Mutations in a minibinder against a DUF6950 domain-containing protein

Target sequence: MISSNSAADPVRGSPQGRQPDWPERLAALTTAAEYRPFDAARWNCGRFAMAAVVACTGQRPSWQHRPTLAEMADTAGFPRVAVPFARAGDVVLATDPDRLGVVLDAGRAAFVGPAGLLRLPITACTIAWRVG

Starting design, a 63-residue minibinder: MEPLTPEEIEIWKKYAAYLGLDPEKWSFQAVILHMGDGDVDPEVKAEFRRDVDRAARRRAARA

A model of the two together, with the target as the first chain:
């Protein structure tokens, strides 16, 4: 059913930087998430973005809840970067509605949708955070 | 920004109150994420899940 995500137990003590195999780990996440539908309690944009950070760095982001998603994402300590400079594995925010997502490549980012991953152009994003 | 449906507004108020948050300060999306990600009583989280599913169905029906 809901897999016991080993990323829910990230490697403790790991460096904040990216894991050597981060591209493969991110690809595995997006493959696993391809048809996984949005679920407010179990699989939402925050959980997806967190899983992507764990895939890339081996550590859970220490997000603190804040009045907006952007403010929450800021609390993890990753610096904001201009969206055109975001790279695969970076966290992004799209608006209308506000959603956290993950950059796949120079032109696209992934978000949790009602039937699985939605891919939007990076130009739909307004903020990016450099992960690792 | 698309306006919130009446069902979404009720979810916003209900779960902001449950969390002790001011909905005039905390966005709907932030309240939803707090409920989904937070350490919430499992029975309350199950009710939250049902409320959100119902609201999503009502939004789709309005389109």
């Amino acid at each position: 059913m809901i897999s016991s995500n080993s990323a829910a137990d990230p490697v403790r003590g790991s460096p904040q930087g990216r894991q050597p195999d981060w591209p493969e780990r991110l690809a595995a996440l997006t493959t696993a998430a391809e048809y996984r539908p949005f679920d407010a309690a179990r699989w939402n944009c925050g959980r997806f973005a967190m899983a992507a950070v764990v895939a890339c760095t081996g550590q859970r982001p220490s997000w603190q809840h804040r009045p907006t998603l952007a403010e929450m994402a800021d609390t993890a300590g990753f610096p904001r970067v201009a969206v055109p400079f975001a790279r695969a594995g970076d966290v992004v925010l799209a608006t209308d509605p506000d959603r956290l997502g993950v950059v796949l490549d120079a032109g696209r980012a992934a978000f949790v949708g009602p039937a699985g991953l939605l891919r939007l152009p990076i130009t739909a994003c307004t903020i990016a955070w450099r992960v690792g | 920004m698309e306006p919130l449906t009446p069902e979404e507004i009720e979810i916003w108020k209900k779960y902001a109150a449950y969390l002790g948050l001011d909905p005039e300060k905390w966005s709907f999306q932030a309240v939803i994420l707090h409920m989904g990600d937070g350490d919430v009583d499992p029975e309350v989280k199950a009710e939250f899940r049902r409320d959100v599913d119902r609201a999503a169905r009502r939004r789709a029906a309005r389109a």

The target site consists mostly of loops, including F38 to R42, H65 to T68 and D96 to D98, with helices supplying C45, G46, R47, L69 and M72. The binder meets it mainly through its second and third helices and the loop preceding the second. All structures and changes in binding are computed rather than measured.

The first mutant changes Q to S at position 29, A to S at position 30 and L to K at position 33. Here predicted binding falls sharply. In the starting design, these second-helix residues rest against target L69, P67 and the G46/L69/M72 patch, respectively. The mutant has no reliable modelled placement, but a charged lysine plausibly suits that nonpolar patch poorly.

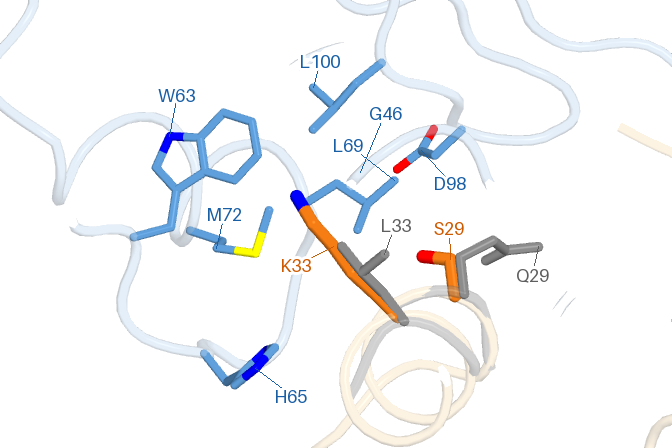
L to K at 33 and Q to S at 29, overlaid on the starting pose near target G46, L69 and M72, with old side chains gray, new ones orange and target residues blue. Here and below, any dashes link polar atoms that lie close in one sampled model; the discussion ignores those that don't recur across predictions.

With K to T at position 25, L to G at position 33 and D to E at position 37, affinity will probably drop steeply. Binder K25 only grazes target P67, while D37 lies against target H65. The new contacts are uncertain, although glycine removes the side chain covering target G46, L69 and M72 and may loosen the helix.

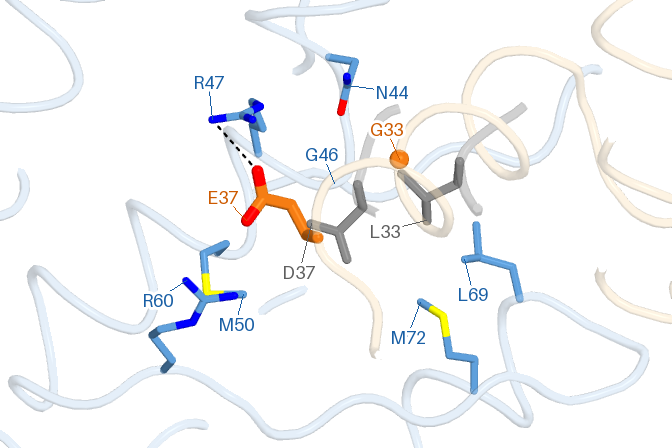
D to E at 37 and L to G at 33, with target G46, R47, L69 and M72.

Binding after M to K at position 1, I to V at position 32 and R to Y at position 49 is predicted to be weaker. Originally, binder M1 contacts target D96, I32 brushes target A40, and R49 forms a salt bridge with target D39. No dependable complex emerges, but tyrosine cannot supply that charge pairing, which may contribute.

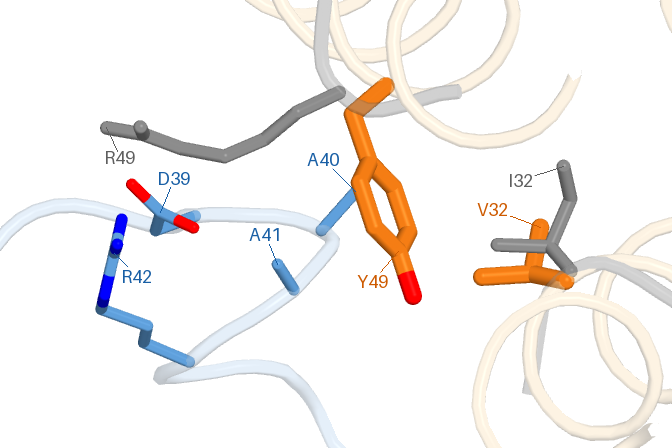
R to Y at 49 and I to V at 32, with target D39 to R42.

The mutant carrying K to E at position 25, H to R at position 34 and G to V at position 36 is expected to engage the target far less strongly than the best design so far. Binder H34 normally leans on target H65, and the G36 backbone hydrogen-bonds to target R47. A branched valine might crowd this close approach, though the mutant's position is unresolved.

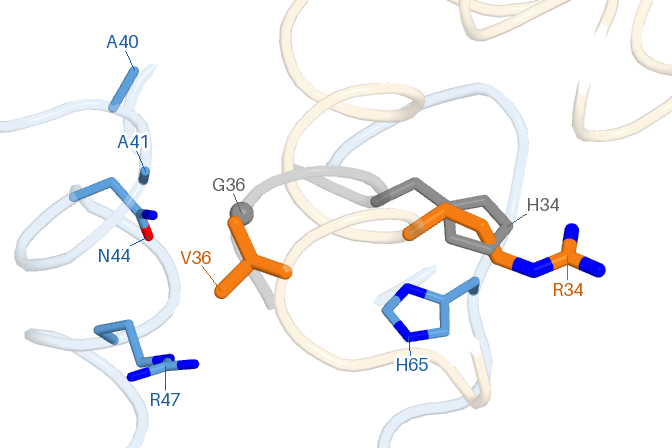
G to V at 36 and H to R at 34, with target A41, R47 and H65.

K to R at position 25, F to P at position 48 and R to M at position 49 are together predicted to reduce affinity. Proline replaces a ring that sits on target A40 and is likely to distort the third helix, while methionine cannot pair with the charge of target D39. Both explanations are inferences, since the mutant adopts no trustworthy pose.

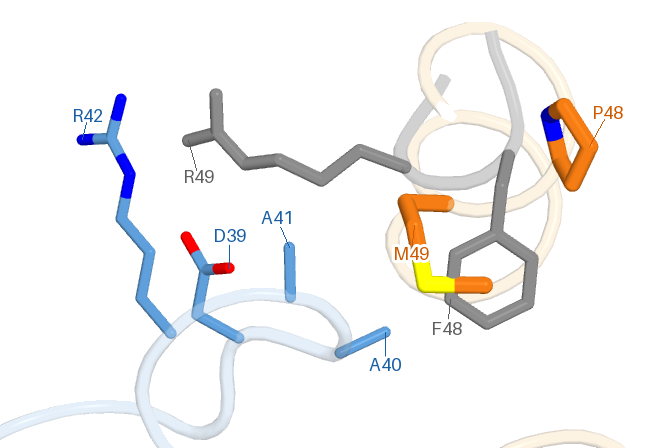
R to M at 49 and F to P at 48, with target D39 to R42.

Introducing G to I at position 36, R to Q at position 49 and V to F at position 52 greatly lowers predicted affinity. No clear binding arrangement is found. Added bulk may be hard to fit where binder G36 meets target R47 and binder V52 meets target A40, and glutamine removes the charge facing target D39.

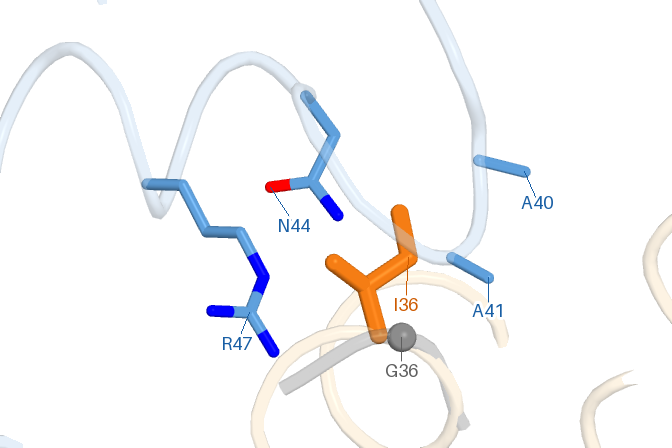
G to I at 36, overlaid on the starting pose near target A40, A41 and R47.

Here W to M at position 26, I to V at position 32 and V to E at position 52 lower predicted binding substantially. Binder W26 spreads across target H65, R66 and P67, a surface that slender methionine probably covers less well. Glutamate also brings charge to the nonpolar contact with target A40. The mutant cannot be placed with confidence.

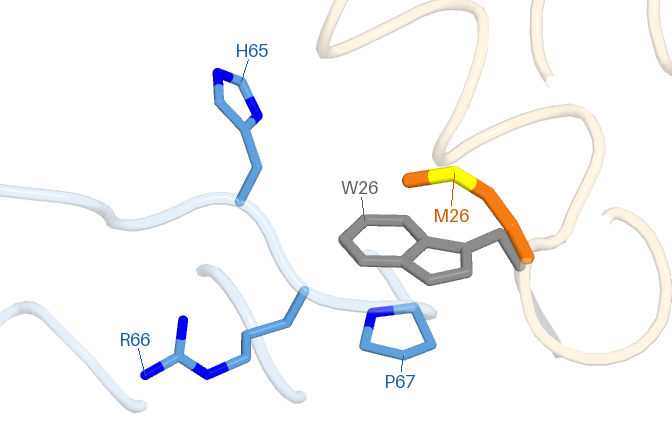
W to M at 26, overlaid on the starting pose near target H65, R66 and P67.

In the event of K to E at position 25, W to Y at position 26 and H to R at position 34, affinity will probably decrease sharply. All three binder positions face the target's H65 to P67 loop. Tyrosine remains aromatic but offers less surface than tryptophan, and arginine removes the ring beside target H65. Without a credible pose, the cause stays open.

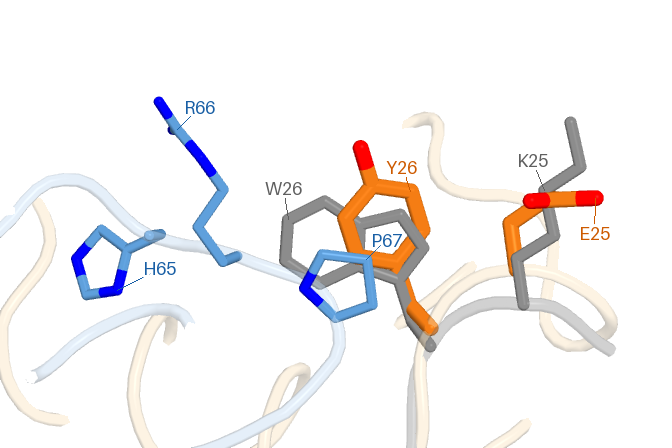
W to Y at 26 and K to E at 25, overlaid on the starting pose near target H65 to P67.

Modelled binding after K to E at position 25, K to E at position 45 and R to H at position 49 is much weaker. Binder K45 touches target A41 near the like-charged target R47, so glutamate could in principle relieve repulsion. Any benefit may be outweighed by replacing the arginine that pairs with target D39, although the new contacts are unknown.

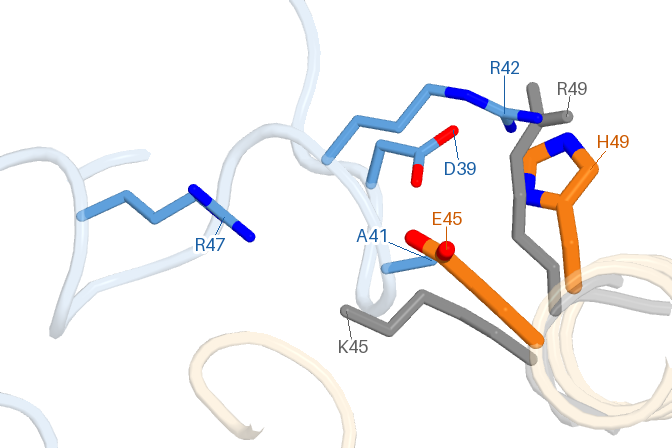
R to H at 49 and K to E at 45, with target D39, A41, R42 and R47.

The mutant with A to E at position 30, G to N at position 36 and R to L at position 49 is predicted to bind far less strongly than the best design so far. It finds no convincing orientation. Larger side chains may not fit beside target P67 and R47, and leucine cannot form the salt bridge to target D39.

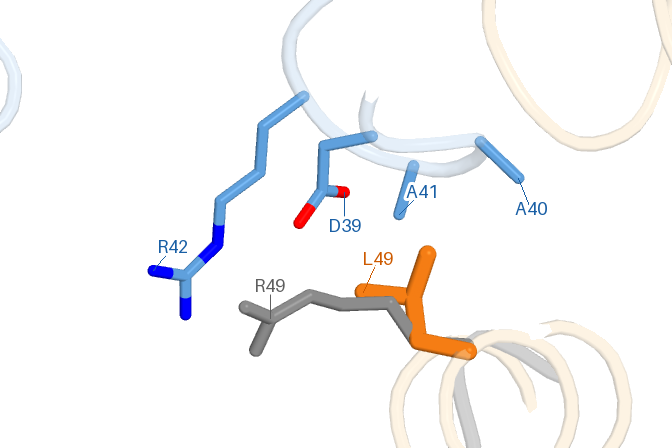
R to L at 49, overlaid on the starting pose near target D39 to R42.

S to A at position 27, F to H at position 48 and R to Q at position 49 are predicted to reduce affinity greatly. Alanine lacks the hydroxyl that binder S27 offers to the backbone of target P67. Histidine is a more polar partner for target A40, and glutamine is uncharged opposite target D39. Any could matter, as the complex is poorly defined. The starting design remains the best design so far.

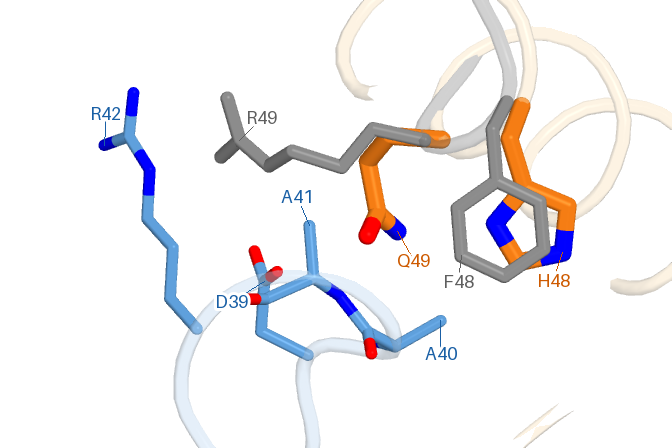
R to Q at 49 and F to H at 48, overlaid on the starting pose near target D39 to R42.

Introducing P to N at position 3, A to S at position 30 and L to I at position 33 greatly raises predicted affinity. Where binder A30 simply rested on target P67, S30 hydrogen-bonds to the backbone of target R66 and P67. Binder I33 keeps target G46 and M72 but releases L69, and position 3 has no persistent contact before or after. Elsewhere, binder E2, I32 and F48 gain packing against target P97, A40 and A41, respectively, while S27 loses its side-chain hydrogen bond and D37 and K45 lose packing.

A small hydroxyl plausibly suits the target loop's exposed backbone. However, S30 also appeared in the first mutant, so its context probably matters, and no single mutation can take the credit. All three are carried forward.

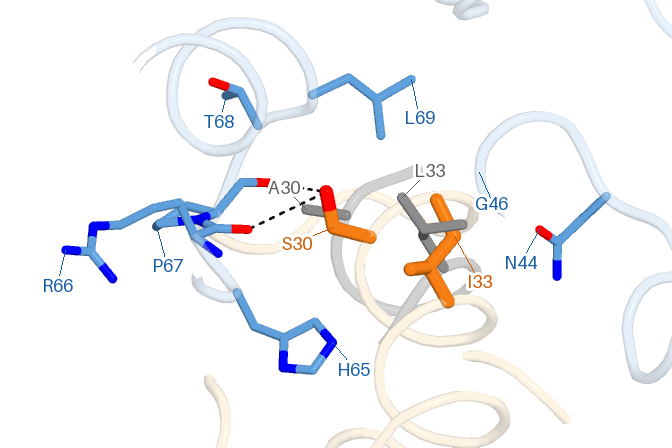
L to I at 33 and A to S at 30, with target G46, R66, P67 and L69.

Here Q to N at position 29, G to A at position 36 and D to N at position 53 raise predicted binding. The shorter binder N29 retains target L69, adds C45 and hydrogen-bonds to the backbone of D98. Binder A36 keeps the backbone bond to target R47 and adds packing on A41. Binder D53 had a salt bridge with target R42 but lay near the negative D39, whereas neutral N53 hydrogen-bonds to target D39 and the A40 backbone, plausibly a worthwhile exchange.

Binder L4 also gains target P97, S30 bonds to the target L69 backbone and D37 to target H65, while V52 leaves target A41. The three mutations are kept together in the new best design so far.

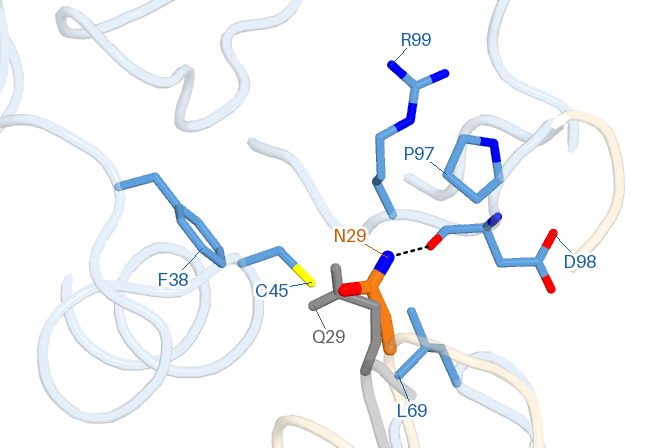
Q to N at 29, with target C45, L69 and D98.

With N to D at position 29, H to F at position 34 and A to L at position 60, affinity will probably decrease. Binder D29 loses target C45 and the bond to the D98 backbone, instead lying against that acidic residue. Aspartate lacks the amide hydrogen-bond donor, which may explain the loss. Binder F34 still touches target H65, and position 60 trades target P114 for F38. New backbone bonds from binder S27 and R57 apparently do not compensate.

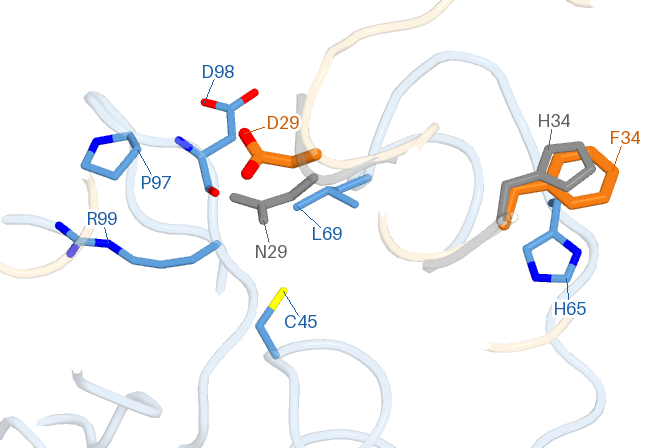
N to D at 29 and H to F at 34, with target C45, H65, L69 and D98.

Predicted binding after S to M at position 30, I to Y at position 32 and R to F at position 49 is much weaker. Binder M30 replaces hydrogen bonds to the target P67 and L69 backbone with broad packing, and Y32 reaches target F38 as well as A40. Binder F49 lies on target A40 and A41 without the D39 salt bridge. The binder shifts, losing contacts with target C45, G46 and P97, which suggests that extra bulk does not replace well-placed polar bonds here.

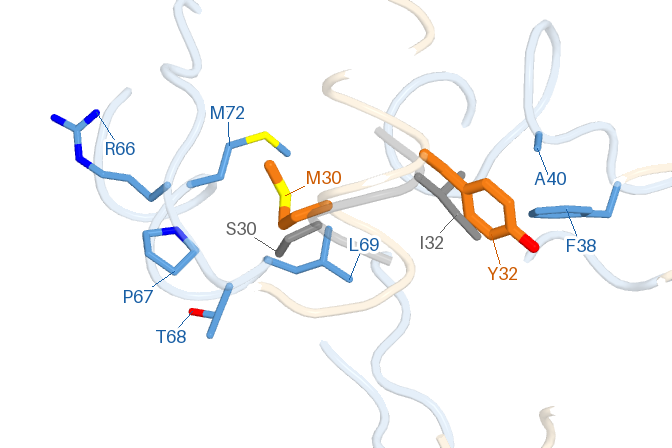
S to M at 30 and I to Y at 32, with target F38, A40, P67 and L69.

The mutant carrying K to R at position 25, I to R at position 33 and R to L at position 49 is expected to engage the target far less strongly than the best design so far. Binder R25 remains peripheral. Binder R33 keeps target M72 but leaves G46 for H65, while binder W26 and H34 lose their hold on H65. Binder L49 gives up the bridge to target D39. Charge thus seems misplaced at 33 and missed at 49.

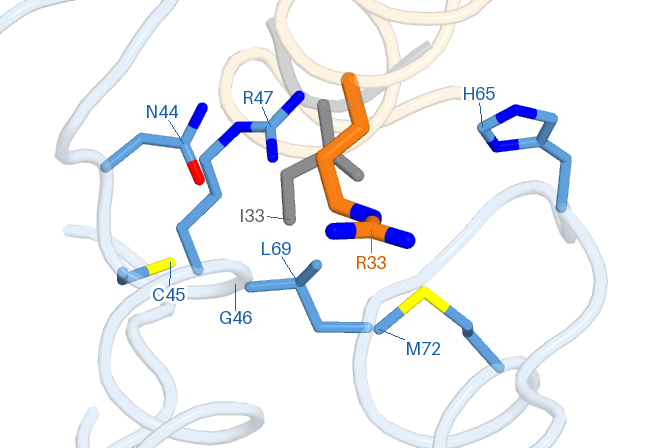
I to R at 33, with target G46, H65 and M72.

W to L at position 26, S to E at position 30 and I to M at position 33 are predicted to reduce affinity sharply. The mutant's placement is uncertain. Leucine offers less cover for target H65 to P67, and glutamate lacks the hydroxyl that bonds to the target backbone. Methionine stays nonpolar opposite target G46 and M72, so its own effect is unclear.

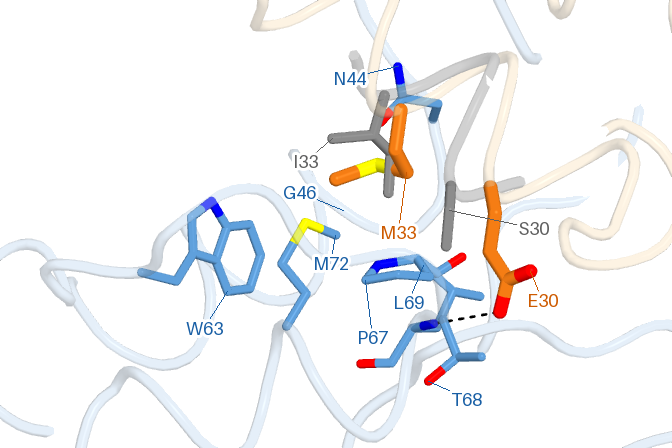
I to M at 33 and S to E at 30, with target G46, P67, L69 and M72.

Introducing N to P at position 3, W to Y at position 26 and A to E at position 36 greatly lowers predicted affinity. Binder N3, which now rests on target D96, gives way to a proline with no lasting contact. Binder Y26 retains only target P67, losing H65 and R66. Binder E36 touches target A40 and A41 but loses the backbone bond to R47, and binder S27 and S30 lose bonds to target P67 and L69, respectively. The results suggest a need for a broad ring at 26 and little bulk at 36.

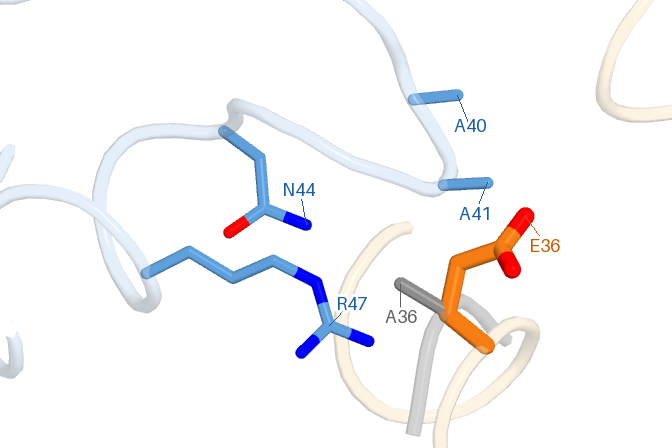
A to E at 36, with target A40, A41 and R47.

Here M to F at position 1, N to D at position 3 and F to D at position 48 lower predicted binding steeply. Binder M1 has no steady contact in the best design so far. The aspartates would put a like charge beside target D96 and remove the ring covering target A40 and A41. Either could be costly, but no reliable pose shows which.

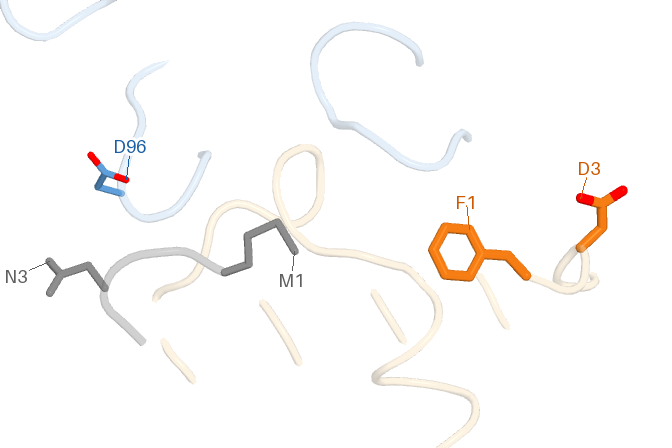
M to F at 1 and N to D at 3, overlaid on the earlier design's pose near target D96.

The best design overall carries N3, N29, S30, I33, A36 and N53. It has a confidently modelled interface and is predicted to bind far more strongly than the starting design.

Final sequence: MENLTPEEIEIWKKYAAYLGLDPEKWSFNSVIIHMADGDVDPEVKAEFRRDVNRAARRRAARA

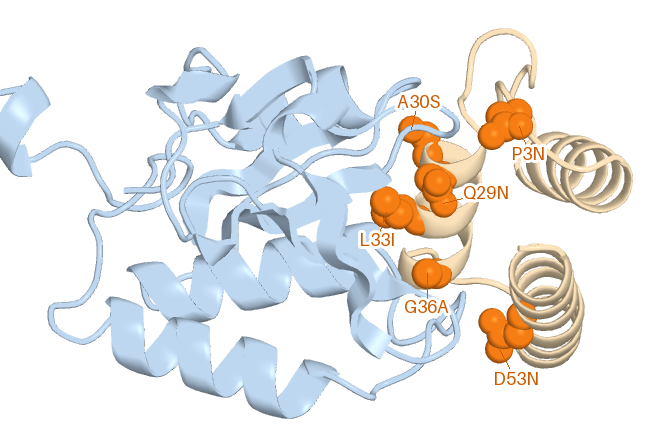
The final complex, with the target pale blue, the binder pale orange and side chains that differ from the start as orange spheres.

Because mutations were tested in groups, preferences at single positions remain inferences. The predictions favor a binder with tryptophan at 26 across target H65 to P67, a compact nonpolar residue at 33 against target G46 and M72, and nonpolar F48 and V52 around target A40. They favor serine at 30 and asparagine at 29 for bonding to the target backbone, and a small residue such as alanine at 36, where the binder backbone meets target R47. Target D39 appears best served by arginine at 49 and neutral asparagine at 53. The changes to avoid, by these predictions, are bulk at 30 or 36, charge at 33, smaller side chains at 26, acidic residues beside target D96 and D98 or against A40, and replacement of binder R49.